Substitutions in a nanobody directed at a DUF4160 protein

The site on this DUF4160 domain-containing protein from Eubacteriales posed a mixed chemical problem. A binder had to cover nonpolar side chains on a helix, accommodate flanking charges of both signs, and meet the polar backbone of an adjoining loop. All structures and outcomes below reflect a model's predictions, not laboratory measurements.

Target sequence: MPKYYEFKVCGYYLYYTASCVIEAMHVHASDRKLTEAGSAKFFVKNDGDTTLEKQGSLTDREVRKIRAFIKEHYKEMYLKWVELADTGFYGEK

Starting nanobody: QVQLQESGGGLVQPGGSLRLSCAASGSIIRNYVVGWYRQPPGKQREWVATIFTDGDTAYADSVKGRFAISRDNAKNTVYLQMNDLKPEDTAVYYCNAASDYENSWGQGTQVTVSS

Predicted structure:
Amino acid sequence: MPKYYEFKVCGYYLYYTASCVIEAMHVHASDRKLTEAGSAKFFVKNDGDTTLEKQGSLTDREVRKIRAFIKEHYKEMYLKWVELADTGFYGEK
Amino acid sequence: QVQLQESGGGLVQPGGSLRLSCAASGSIIRNYVVGWYRQPPGKQREWVATIFTDGDTAYADSVKGRFAISRDNAKNTVYLQMNDLKPEDTAVYYCNAASDYENSWGQGTQVTVSS
């Protein structure tokens, strides 16, 4: 599973899944290397704002910190995303 | 949907320059994150440069200092200025426009750098 960074953010790895080819840009957050269960999932818009699809076992505080990190770093994360995926940013319409 | 048409490719000697154009129609290019990608012969597509909606730019290490991406909103066009071209820059160059609702690709333009 591709990670955005080799380091953890707020104690969680930020990654995306192989199934992301059909989904818009997203970020999974998990404290384990590969777990899908209990992970949070965020969709990323083209201004770095996020939509929380699933909170998993993360606290509200952890969610807020991860959303702030994504807002600050989404341009770098997007450049990693486009190396592996053909889809773009998330839209709510 | 946005439609993208690349142009400006051609044959050029090492050290030469080209400017690629990515002309957009059907939508306003300023609303998209626009990237240039290239596919060298027999290789996978690779990222070259991106211009974000706020005008920030980013470049692959292999082209930093030689290539410049820019946007002309009045012409609804994104450019890739390529200077000091090298044989390894030979590829089909594609532009991509990504928004919250779509991810569109042009058809590509060939750049060949050869003595």

Residues were numbered sequentially along each chain, not by an antibody scheme. In the starting nanobody, the first working design, Val33, Tyr37, Trp47, Thr50 and Phe52 covered the target helix from Lys75 to Val82. Binder Asp54 and Asp56 paired with target Lys75, and binder Arg45 with target Asp86, while CDR3 followed the loop.

The first candidate combined Asp56Tyr, Ser99Arg and Tyr101Lys. Asp56 had formed a salt bridge with target Lys75, while the two CDR3 residues had grazed the loop. Predicted affinity fell. No reliable binding arrangement emerged, so the cause was unclear, though the added positive charges may have suited the loop poorly.

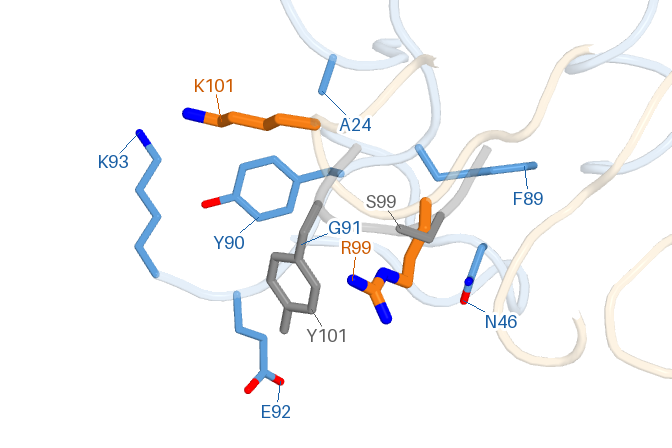
Ser99Arg and Tyr101Lys near target Asn46 and Phe89 to Lys93, with old side chains gray, new ones orange and target residues blue. In every panel, a dashed line is a polar contact in that particular model; only those that persist from model to model count as bonds in the text.

Phe52Gln was next paired with Tyr101Asp. In CDR2, Phe52 had rested against target Lys75 and Leu79, and Tyr101 had brushed target Gly91 and Glu92. The pair was predicted to be strongly deleterious. The complex was too uncertain to interpret, but lost nonpolar surface and an acid near target Glu92 were both plausible costs.

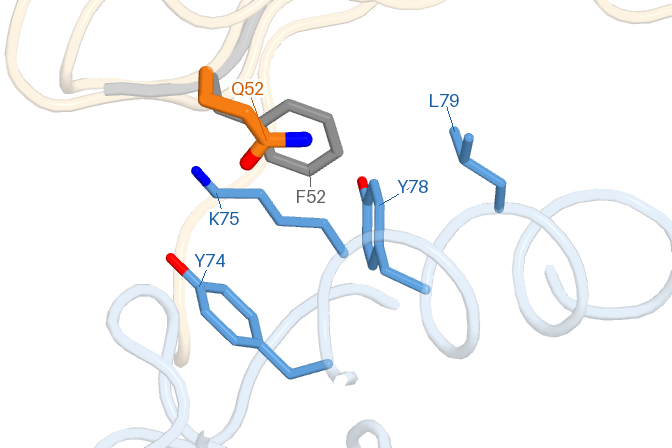
Phe52Gln, overlaid on the earlier pose, with target Tyr74, Lys75, Tyr78 and Leu79.

Phe52Leu with Tyr101Asp altered the same helix and loop contacts. This candidate was far inferior by the score and could not be placed reliably. Keeping position 52 nonpolar was therefore insufficient here, although the shared aspartate could have been responsible.

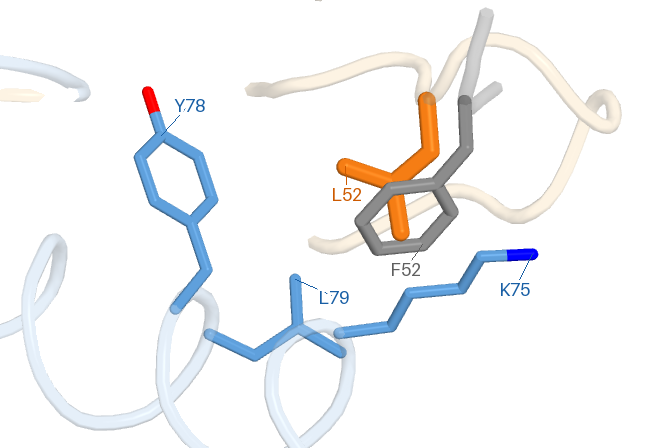
Phe52Leu beside target Lys75, Tyr78 and Leu79.

Thr50Asn and Asp56Val replaced CDR2 residues that had touched target Leu79 and Lys75, respectively. They were expected to reduce affinity. No dependable structure resulted; asparagine may have been too polar beside leucine, and valine could not form a salt bridge.

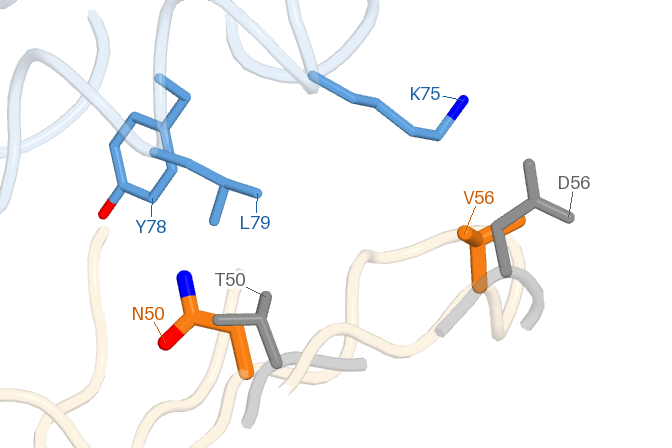
Thr50Asn and Asp56Val with target Lys75, Tyr78 and Leu79.

Thr50Ile and Phe52Ile changed two residues that shared target Leu79. The combination was predicted to be neutral and was not kept. In a shifted pose, Ile50 met target Tyr78 and Leu79, and Ile52 met target Asn46 and Lys75. Extra nonpolar contact at position 50 may have offset the missing ring.

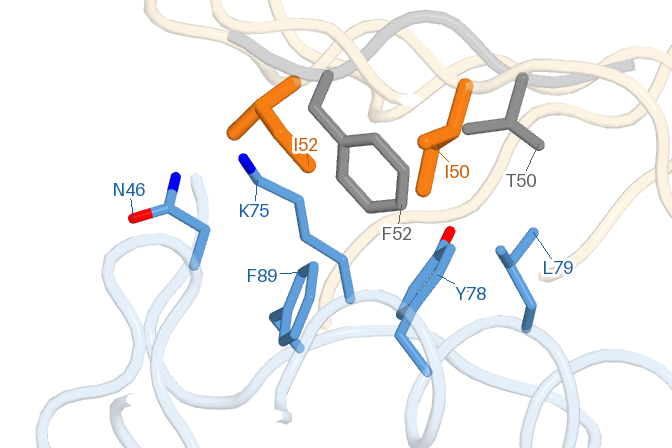
Thr50Ile and Phe52Ile among target Asn46, Lys75, Tyr78 and Leu79.

Another candidate carried Phe52Met, Tyr101Ser and Asn103Gln. Besides removing both rings, it lengthened CDR3 residue Asn103, which had hydrogen-bonded to the backbone of target Asp86 and touched Thr87. Predicted affinity fell sharply, and the binding mode was unresolved. Looser helix packing or a misplaced amide could have contributed.

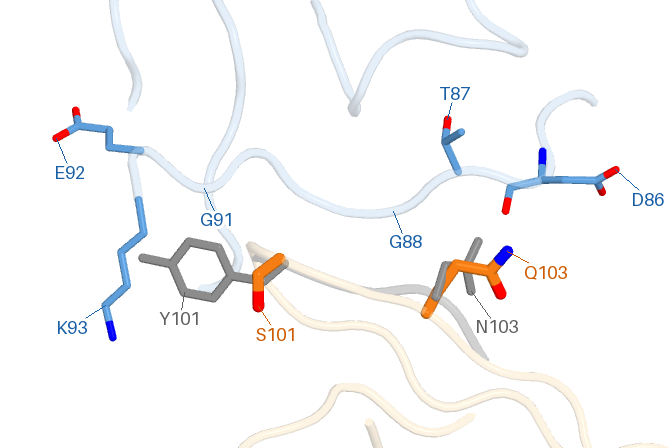
Asn103Gln and Tyr101Ser, overlaid on the earlier pose, near target Asp86, Thr87, Gly91 and Glu92.

Asn31Thr, Asp100Tyr and Tyr101Gln followed. The backbone of Asn31, in CDR1, had bonded to target Asn46, and Asp100 had engaged target Asn46, Tyr90 and Gly91. The set was predicted to be deleterious. New contacts could not be assigned, but tyrosine may have been too bulky for the aspartate's place.

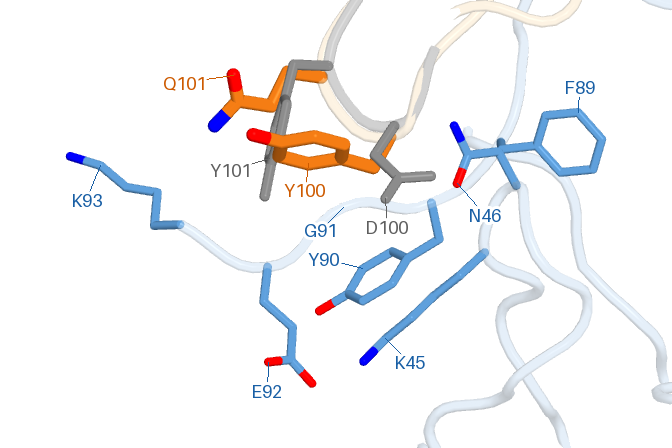
Asp100Tyr and Tyr101Gln near target Asn46 and Phe89 to Lys93.

Ala98Met and Tyr101Asn changed two lightly engaged CDR3 residues, the alanine having just reached target Tyr78, Gly88 and Phe89. Predicted affinity was essentially unchanged, and neither was retained. Met98 packed against those residues and target Met25, Trp81 and Val82, while Asn101 bonded to the loop backbone. Binder Thr50 and Phe52 lost target Leu79, perhaps cancelling the gain.

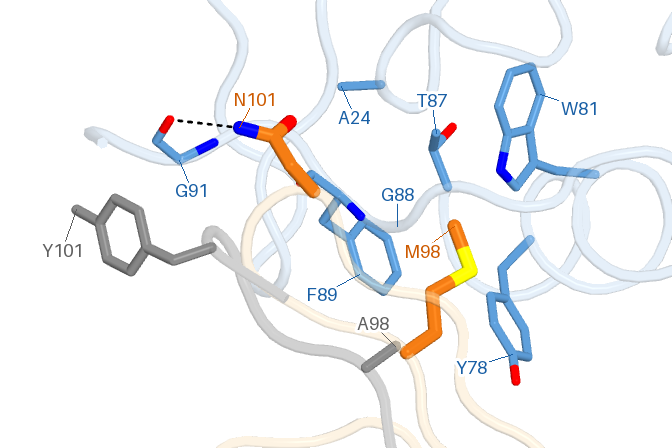
Ala98Met and Tyr101Asn with target Tyr78, Trp81, Phe89 and Gly91.

Tyr101Gln and Asn103Glu replaced the glancing tyrosine and the amide bonded to target Asp86. They were expected to reduce affinity greatly, and no credible pose was found. Glutamate cannot donate that hydrogen bond and may have been repelled by the aspartate.

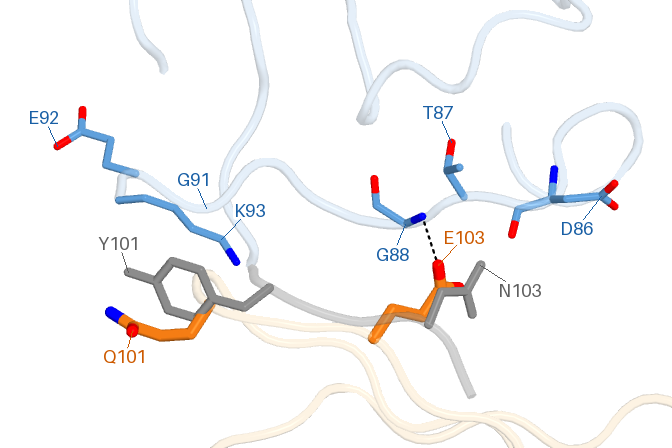
Asn103Glu and Tyr101Gln near target Asp86, Thr87, Gly91 and Glu92.

Phe52Val and Ala98Val put valine at the contact with target Lys75 and Leu79 and at the light contact with target Tyr78. The candidate was far inferior by the score. Its placement was uncertain, but valine was possibly too short to replace the ring.

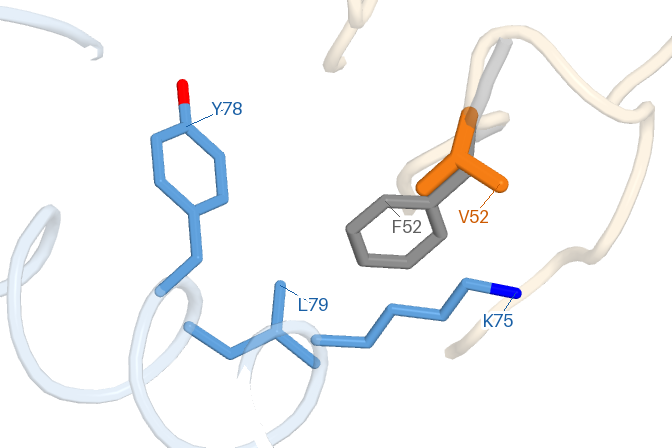
Phe52Val, overlaid on the earlier pose, with target Lys75, Tyr78 and Leu79.

Asn31Ile and Asp54Asn altered a backbone partner of target Asn46 and a CDR2 charge partner of target Lys75. The result was predicted to be neutral and was set aside. Both positions largely disengaged, while binder Tyr32 gained target Asn46 and Phe89, which may have compensated.

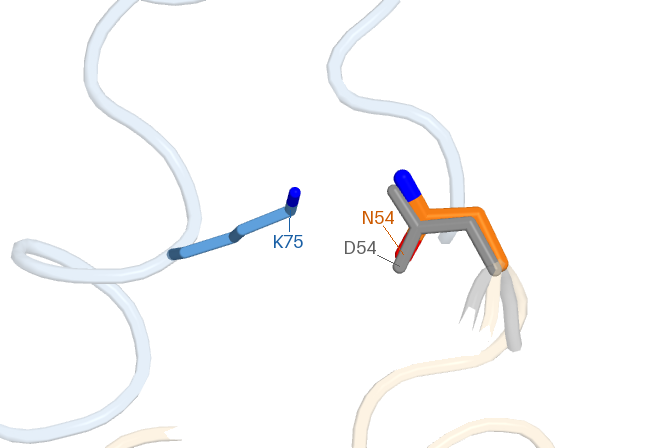
Asp54Asn beside target Lys75.

Asp54Met removed the same salt bridge, and Ser99Gly trimmed a residue that had skimmed target Asn46, Gly88 and Phe89. The candidate was about equal by the score, leaving the working design unchanged. Met54 found no lasting partner, but Gly99 formed a backbone hydrogen bond with target Phe89. The salt bridge thus appeared replaceable.

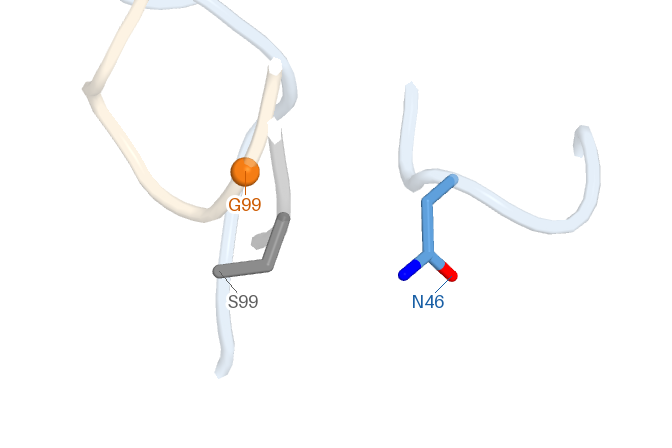
Ser99Gly near target Asn46.

Ala98Phe and Asp100Glu enlarged the alanine near target Tyr78 and lengthened the acid that had held target Asn46, Tyr90 and Gly91. Predicted affinity rose, and this became the working design. The pose shifted, with Phe98 against target Tyr78, Trp81, Val82, Gly88 and Phe89, and Glu100 against Gly91. Filling an aromatic patch was the likely benefit, although neither substitution was tested alone.

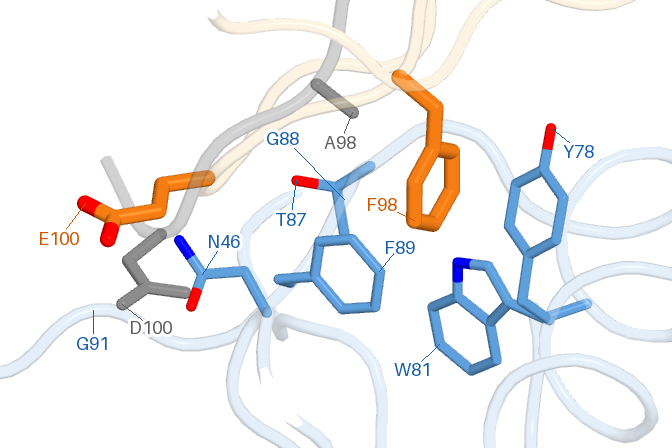
Ala98Phe and Asp100Glu with target Tyr78, Trp81, Phe89 and Gly91.

On that background came Asn31Lys, Asp56Tyr and Glu102Asn. Asn31 by then lacked a stable contact, Asp56 still paired with target Lys75, and Glu102 in CDR3 grazed target Thr87 and Gly88. The set was predicted to be beneficial and was carried forward. As the binder moved, the Lys31 backbone bonded to target Asn46, Tyr56 lay against target Lys75, and Asn102 brushed target Asp86. Ring packing on lysine, or less negative charge near that aspartate, may have helped. Asp56Tyr had also appeared in the inferior first candidate, so the accompanying changes evidently mattered.

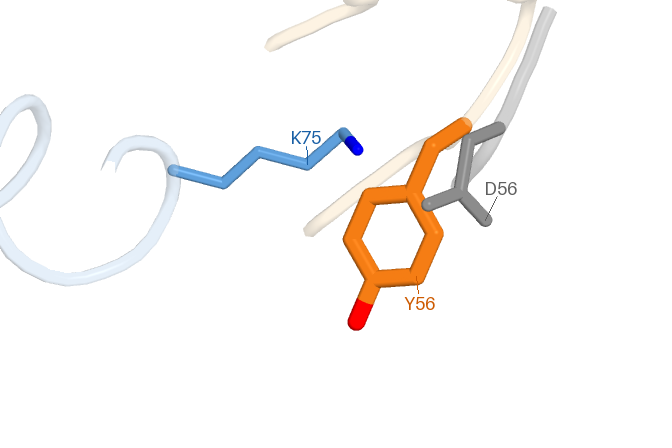
Asp56Tyr beside target Lys75.

Asp54Glu and Tyr56Phe then made conservative changes to two partners of target Lys75. Predicted affinity fell steeply, and both were discarded. In a displaced pose, Glu54 paired with target Lys80 but approached target Glu6, while Phe56 met target Leu79, Lys80 and Glu83. Charge repulsion and a lost backbone bond between binder Ser99 and target Gly88 were possible causes.

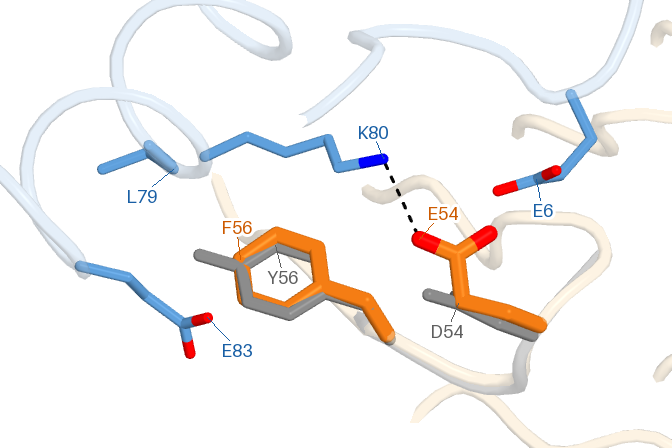
Asp54Glu and Tyr56Phe near target Glu6, Leu79, Lys80 and Glu83, with the old binder overlaid on the new pose.

Ser99Pro was combined with the reversion Glu100Asp. Ser99 had bonded to the backbone of target Gly88, while Glu100 had touched target Ala24 and Tyr90 and bonded to Gly91 and Glu92. The pair was expected to enhance affinity and was adopted. After another shift, Pro99 lay against target Tyr90 and Gly91, Asp100 only grazed target Phe89, and binder Arg45 regained target Asp86. Proline may have stiffened CDR3 favorably, since the contacts alone did not clearly explain the gain.

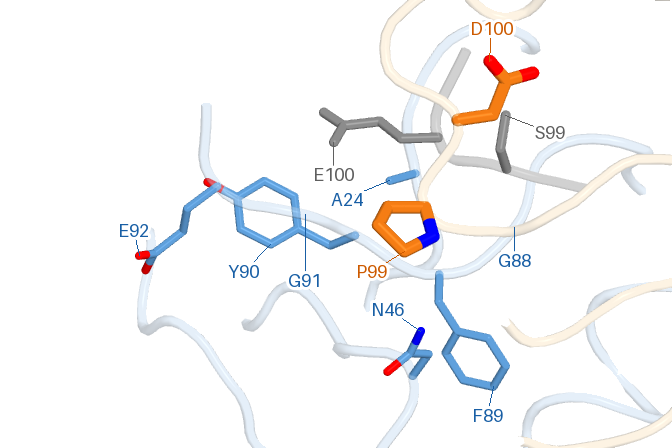
Ser99Pro and Glu100Asp along target Gly88 to Glu92.

This candidate was the best overall, carrying Asn31Lys, Asp56Tyr, Ala98Phe, Ser99Pro and Glu102Asn. It was far superior to the start by the score, although its interface was predicted with only moderate confidence.

Final nanobody: QVQLQESGGGLVQPGGSLRLSCAASGSIIRKYVVGWYRQPPGKQREWVATIFTDGYTAYADSVKGRFAISRDNAKNTVYLQMNDLKPEDTAVYYCNAFPDYNNSWGQGTQVTVSS

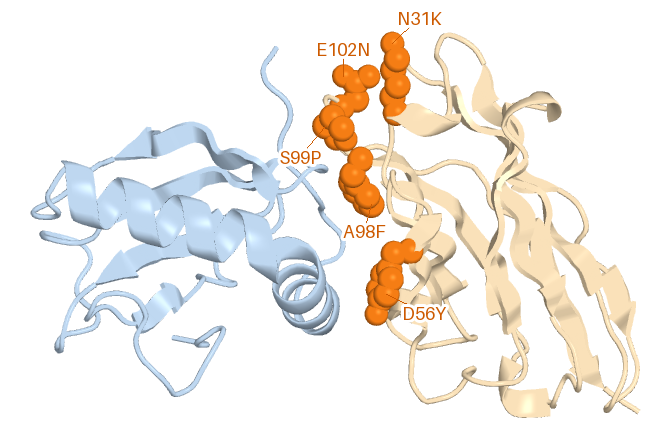
The final complex, with the target pale blue, the binder pale orange and side chains differing from the start as orange spheres.

Overall, the predictions favored aromatic coverage of the helix: binder Phe52 against target Tyr74, Lys75, Tyr78 and nearby Phe89, binder Trp47 over target Leu79 and Val82, and binder Tyr37 hydrogen-bonded to target Tyr78. At the edges, target Lys75 was met by binder Tyr56 and the apparently replaceable Asp54, and target Asp86 by binder Arg45. Along the target loop from Thr87 to Lys93, the preferred binder offered phenylalanine at 98, proline at 99 and tyrosine at 101. The predictions disfavored candidates with most nonaromatic replacements at 52, a charge at 101, glutamine or glutamate at 103, or Glu54 together with Phe56. Because substitutions always came in groups, these preferences applied more securely to combinations than to single residues.